# Fitting a minibinder to an archaeal glutathione S-transferase

A surface that mixes aromatic rings, polar loops and charges of both signs poses a double problem: a partner must cover the nonpolar parts without stranding polar groups away from water. This site on an archaeal glutathione S-transferase presents that problem to a helical minibinder of 66 residues. All structures and binding effects described here come from computation, and none is a laboratory measurement.

Target sequence: MYRLIYFSSAGRAEAIRIALDISNLPWENVIVDFSEYSEMRDSKKLPWGLLPALETPSGILSESSAILRYIGNMTFLNPDDEWLAAKVDECLDAISDMSNILTETFRINDVDEKISARKILVSPGGKLSKSYDIFCEKLENSKTGWIAGTEKPSIADIRLFSDCFGLVSGNYDGIDTSLIDGRDILLDFHSRVSSIPEIYSRYKDMKEDSIRWVYCPDAFTK

Starting binder: MIKDFPENRANMESLAAFLLEGGEEDFPAIAKQVDLVSIIHQYKDELVEIFKENGRDFEEELKKIL

A model of the two together, with the target as the first chain:
């Protein structure tokens, strides 16, 4: 039994939740609140003091990308070919860099200043907009249609799906779906990933869920 | 607007308890993972009422953390 421990948010855990669902590993989604997190940290139960954490038969693993690689290597979601596995790793790191552009704004205390900073990031030529341009280009140039060039979707595609659509979910003031407007290659990617049977089943009825509506197969057809 | 932290009494009480009891020590770590400052501002009125019910001033306590 695997137990994924995180807050109720999608955030850094959502790609892991998707990967566990596709993998058919027996797992439990353990939701904690902030007080429960503090208790876990104070009692030294978290390897690096942060979430998400995955409880496994072999012990507790943390760091979201490490958890994804562990699941991917244990399942069909990571290739056996060493070069392709390296390209998957490369994509995971690049996606983390994209998401960190946003998370660097979390420490801004003034709400208006935070929104202004985010609007610069998503504007034409802004850091986040440029990052989306790069991922669109890589998807467009991929011979397989998957971000790392694997024949089937990998943990890199799951992470890209989770993170790039999560950022436009309305959960981050100053960032909305206009960031993906006109990016047909990314919208096609959304359609392909959200149509994967386990992902489709996970999200098809979550339209009114505040943070996960973006993962519904018809989220961007309205 | 923060959609992934739904307003309900239990969530607001959990957040308030965290801010009052352990927030100063643990806030920096959580703030790296969650847009916690935005959540606090979005639900400020609810948090002010909970703090008031506990005999505490929201603005004064929050300055200790931020």

Each trial makes several replacements in the baseline, the best design up to that point.

## Trial 1: D4S, F18L, D35Y

In the binder's loops, D4 hydrogen-bonds to target N171, and D35 forms salt bridges with target K114 and R118. F18, in helix 1, rests on target F34.

The variant scores far below the baseline and has no reliable predicted pose. Lost charge pairing is a plausible cause, though the replacements cannot be separated.

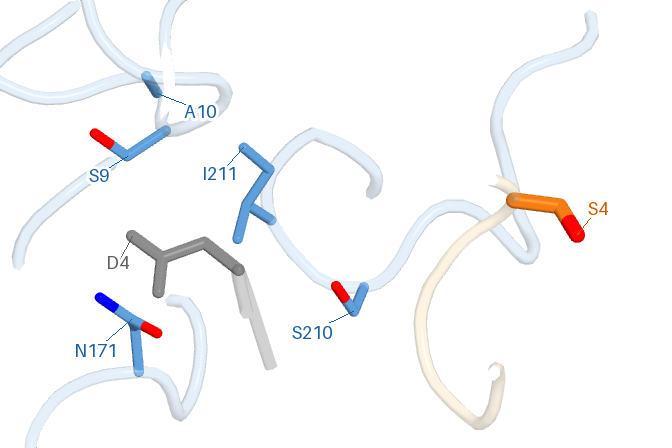
D4S on the baseline pose, with the old side chain gray, the new one orange, and target residues including S9 and N171 blue. Only one of the repeated predictions is pictured each time, with dashes for its possible hydrogen bonds; the text counts only contacts that most of the models share.

## Trial 2: E25D, V34I, V37W

E25, in helix 2, lies near the like charge of target D42. Loop residue V34 contacts target F7, and V37, in helix 3, meets target N109.

The result scores about level with the baseline, which is kept. D25 makes a backbone hydrogen bond to target R41, I34 grazes target F34 and F106, and W37 still meets N109. The added bulk appears to buy little.

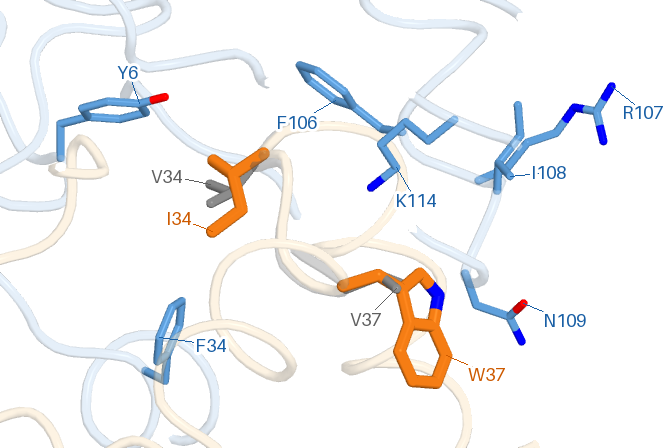
V37W and V34I with target F34, F106 and N109.

## Trial 3: K3I, D4F, F18Y, A29V

Binder K3 and D4 hydrogen-bond to target N171, F18 covers target F34, and A29, in helix 2, just reaches target Y37 and L50.

This combination underperforms heavily in silico, leaving its placement uncertain. No contacts are available to explain the loss.

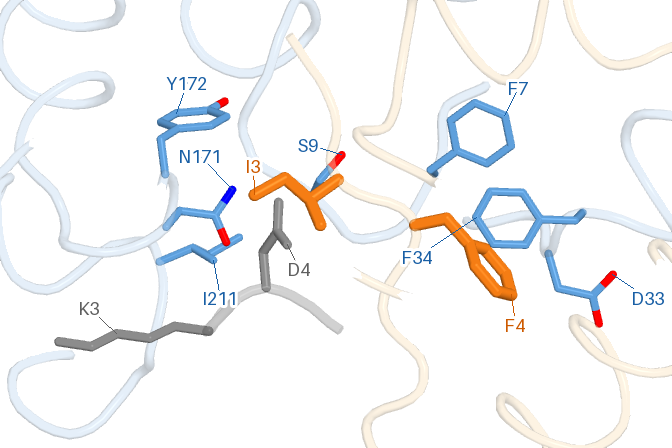
K3I and D4F on the baseline pose, with target S9, N171 and I211.

## Trial 4: A17K, E25K, I30V, A31Q

Binder A17 and A31 only brush target S35 and F106, respectively. E25 faces the acidic target D42, while I30 sits against target F34 and Y37.

The variant scores far above the baseline and takes its place. K25 forms a salt bridge with D42 and a hydrogen bond to target S38. Q31 hydrogen-bonds to target N109 and the F106 backbone, K17 lies against S35, and V30 keeps the aromatic contacts. Turning repulsion into attraction and extending polar reach probably both help, although neither is isolated.

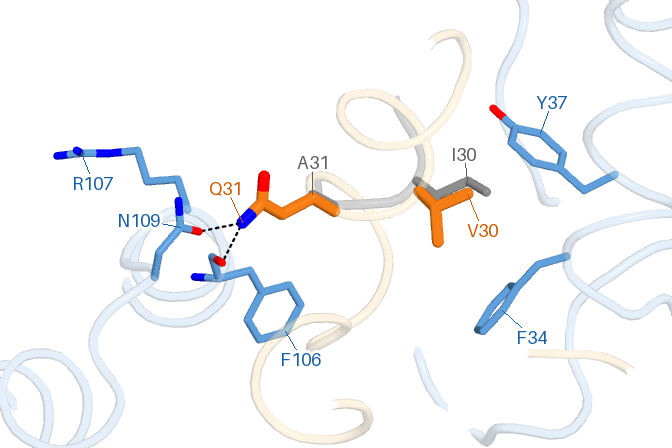
I30V and A31Q with target F34, Y37, F106 and N109.

## Trial 5: M1Y, I2T, D4Q, K25R

The binder's M1 backbone hydrogen-bonds to target D173. I2 skims target N171, D4 bonds to it, and K25 links target S38 and D42.

In silico, this set underperforms the baseline. Y1 finds target W213, but T2 and Q4 make only glancing contact. R25 keeps the salt bridge without the bond to target S38. The new packing may be too little to repay the lost hydrogen bonds.

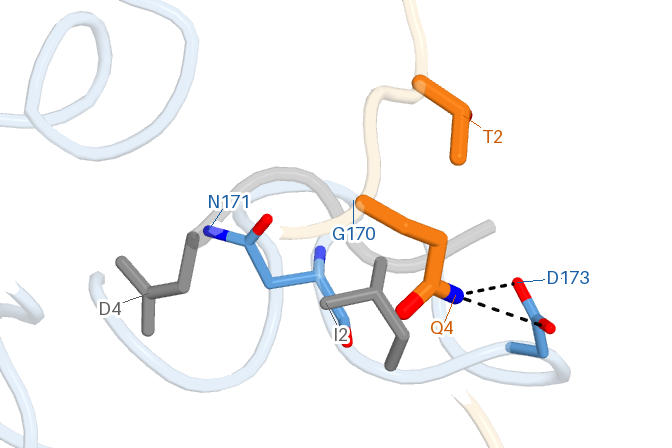
D4Q and I2T with target G170, N171 and D173, the old binder overlaid on the new pose.

## Trial 6: V30D, Q33F, D35Q, V37S

Binder V30 touches target F34 and Y37, and Q33, also in helix 2, hydrogen-bonds to target Y37 and the L51 backbone. D35 pairs with target K114 and R118, and V37 meets target N109.

The design scores far below the baseline, with no dependable pose. Burying a carboxylate against aromatic rings is probably costly, as is giving up the polar bonds at binder positions 33 and 35.

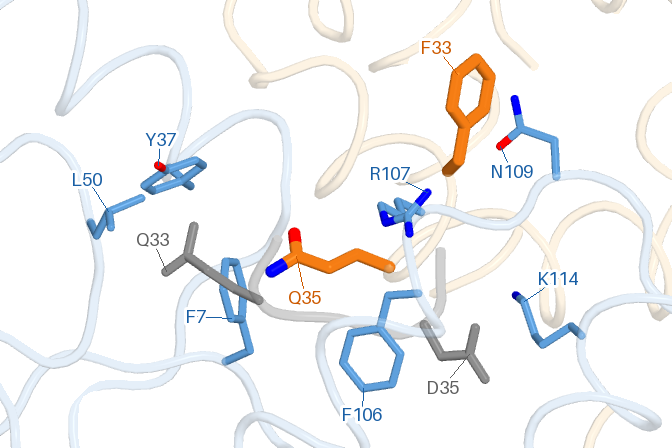
Q33F and D35Q on the baseline pose, with target Y37, L50, F106 and K114.

## Trial 7: D26Y, V34R, H41L

D26, in helix 2, hydrogen-bonds to target S38 and pairs with target R41. V34 nestles against target F7 and F34, and H41, in helix 3, contacts target V111.

Together these replacements underperform by a wide margin in silico, and the binder cannot be placed with confidence. Likely liabilities are the missing salt bridge and a long, charged side chain in a nonpolar patch.

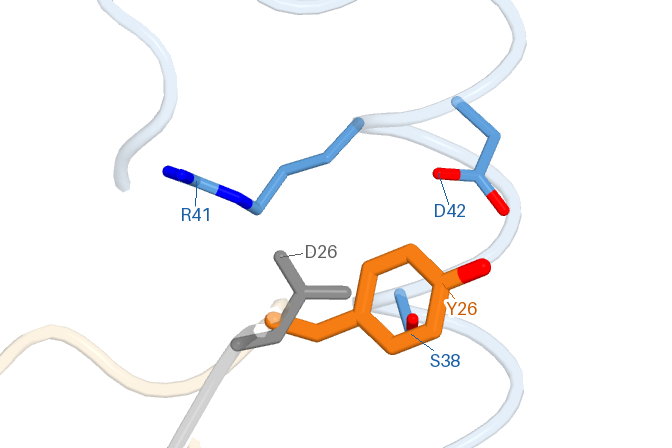
D26Y on the baseline pose, with target S38, R41 and D42.

## Trial 8: S14N, D26T, Q33A, D35E

Each original residue has polar partners on the target: S14 has D33, D26 has R41, Q33 has Y37, and D35 has K114 and R118.

The variant scores far below the baseline and lacks a trustworthy pose. Glutamate preserves the charge at binder position 35, so the cause may lie in its extra length or in the bonds removed from helix 2.

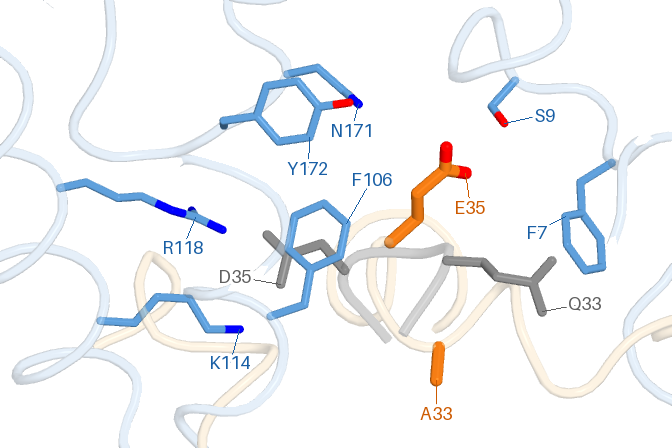
Q33A and D35E on the baseline pose, with target F7, K114 and R118.

## Trial 9: I2L, D4N, K17F, V30K

Binder I2 and D4 adjoin target N171, K17 lies on target S35, and V30 contacts target F34 and Y37.

In silico the design greatly underperforms, and no clear pose emerges. As with aspartate earlier, a charge at position 30 probably suits the aromatic surface poorly.

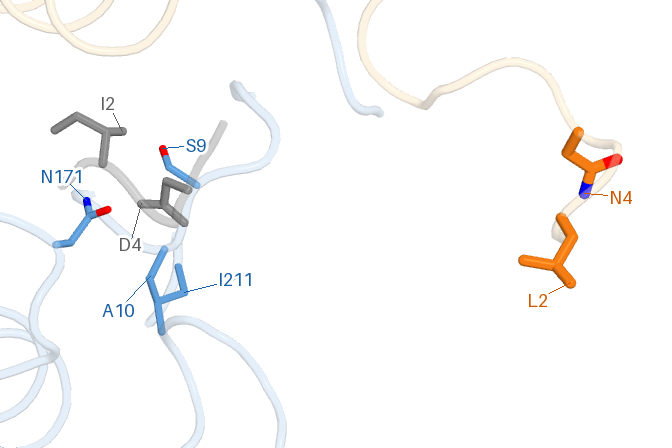
D4N and I2L on the baseline pose, with target S9, N171 and I211.

## Trial 10: K3T, F18L, D26N

The binder's K3 backbone bonds to target N171, F18 leans on target F34, and D26 pairs with target R41.

This variant scores below the baseline. T3 makes slight contact and L18 still covers F34. N26 hydrogen-bonds to target S38 and R41 but cannot form the salt bridge, which suggests that the charge itself contributes.

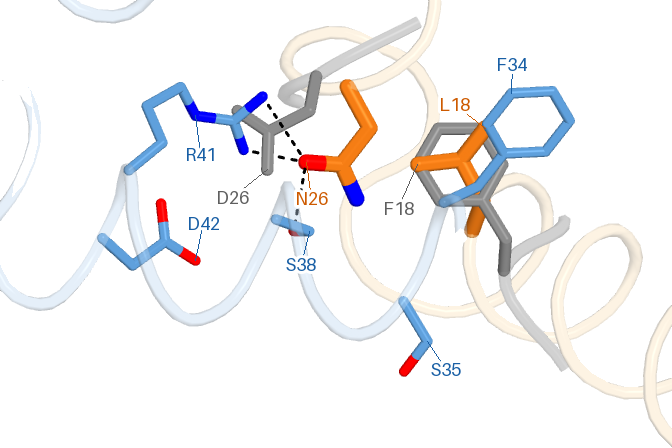
D26N and F18L with target F34, S38 and R41.

## Trial 11: D4N, D35M

Both replacements neutralize a loop aspartate: D4, bonded to target N171, and D35, paired with target K114 and R118.

The pair scores far below the baseline, and its pose is unresolved. D35M is the stronger suspect, since asparagine can still hydrogen-bond whereas methionine cannot balance positive charge.

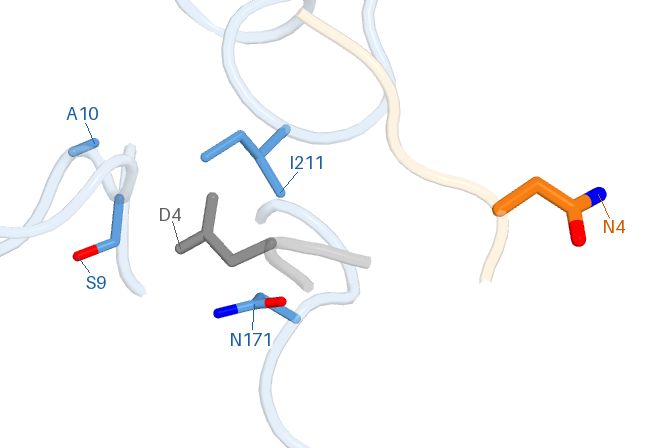
D4N on the baseline pose, with target S9, A10, N171 and I211.

## Trial 12: D4L, F18M

Binder D4 sits among target S9, N171 and I211. F18 touches target F34 and makes a backbone hydrogen bond to target S35.

The variant outperforms the baseline in silico and is carried forward. M18 stays on F34, and L4 has no lasting contact, but binder F5 gains packing against target G170, N171 and D209. This rearrangement may offset the bonds lost with D4, or flexible methionine may fit the ring better.

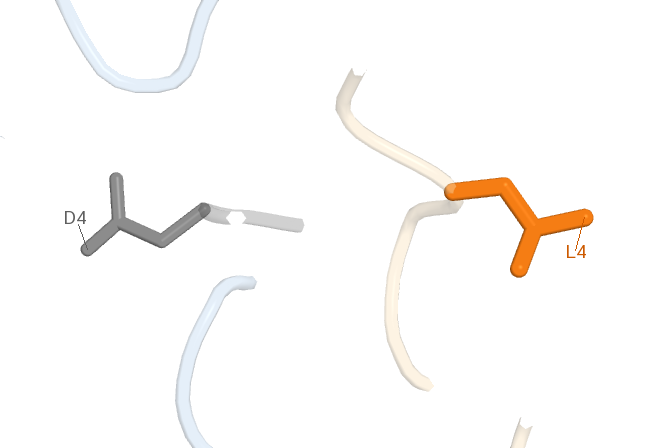
D4L, with the old binder overlaid on the new pose and no target residue near enough to draw.

## Trial 13: K25H, Q33A

Binder K25 engages target S38 and D42. Q33 lies against target F7 and L50 while bonding to target Y37 and the L51 backbone.

These replacements score far below the baseline. H25 only grazes S38, A33 retains just F7, and binder Q31 loses its bond to target N109. The shorter side chains apparently undo much of the polar network of helix 2.

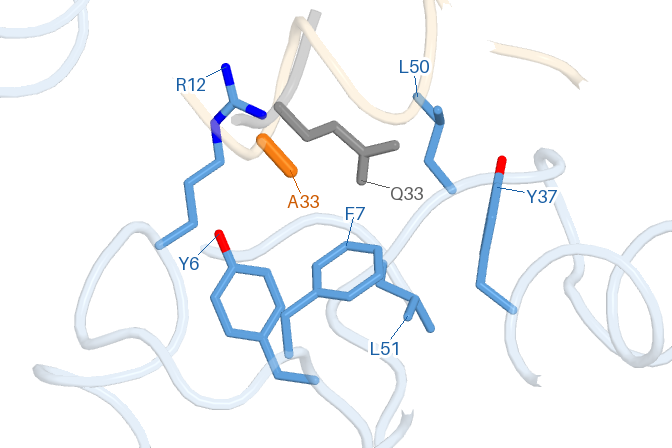
Q33A with target F7, Y37, L50 and L51.

## Trial 14: L4D, F5S, V30I

Binder L4 has no steady partner, F5 spreads across the target loops around N171 and S210, and V30 meets target F34 and Y37.

Scoring above the baseline, this design replaces it. D4 brushes target D209, S5 contacts S210, and I30 holds the same rings. Binder M1 gains a backbone bond to target D173, and K3 reaches target E208 and D209. A smaller residue at position 5 may let its neighbors settle in, and isoleucine may fill its site better.

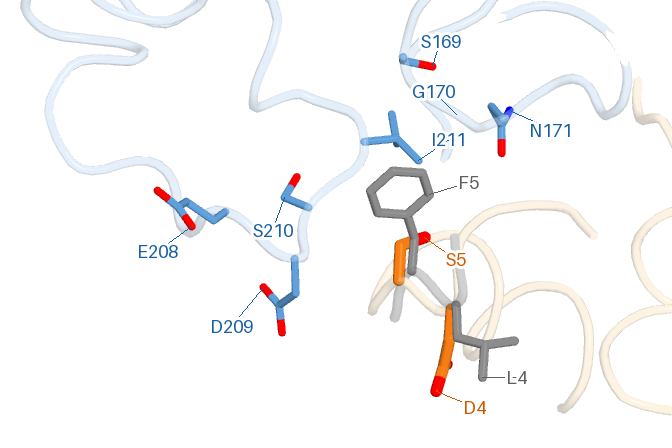
F5S and L4D with target N171, D209 and S210.

## Trial 15: M1V, I2Q, I30R, S38A

Binder M1 and I2 lie along target N171 to D173, and I30 covers target F34 and Y37. The binder's S38, in helix 3, hardly reaches target K114 and R118.

The variant underperforms sharply in silico, with no credible pose. Arginine at position 30 is a likely cause, consistent with the other charges tried there.

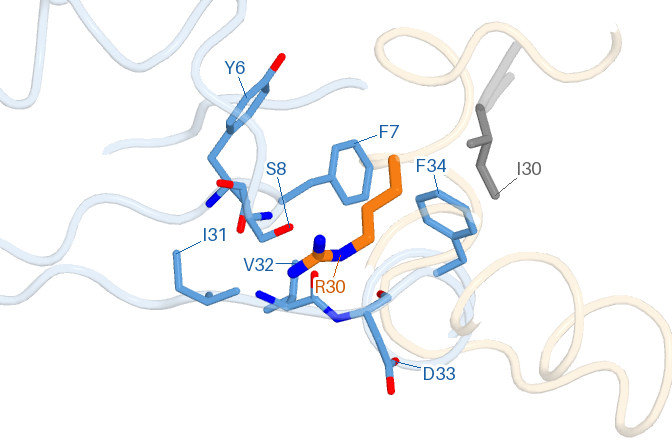
I30R on the baseline pose, with target F7, D33 and F34.

## What the predictions favor

The best design comes from trial 14. It scores far above the start, has a confidently predicted interface, and carries F5S, A17K, F18M, E25K and A31Q.

Final binder: MIKDSPENRANMESLAKMLLEGGEKDFPAIQKQVDLVSIIHQYKDELVEIFKENGRDFEEELKKIL

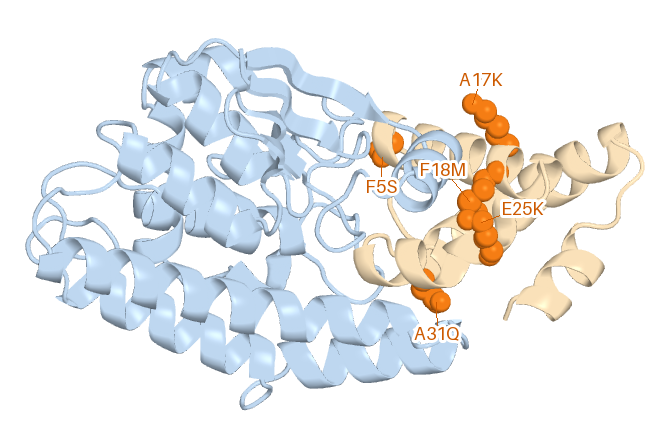
The final complex, with the target pale blue, the binder pale orange, and side chains that differ from the start as orange spheres.

The predictions favor a nonpolar center over target F7, F34 and Y37, supplied by binder L15, M18, V34, L36 and isoleucine or valine at position 30. Around it they favor complementary charges: K25 for target D42, D26 for target R41, and D35 for target K114 and R118. Glutamines at binder positions 31 and 33 add hydrogen bonds to the target's backbone and side chains. The N-terminal loop appears more adaptable, with aspartate or leucine workable at position 4 in the right context.

Because replacements come in groups, these individual preferences remain inferences. The changes to avoid are those that consistently accompany weaker predicted binding: a charge at position 30, or the loss of D26, Q33 or D35.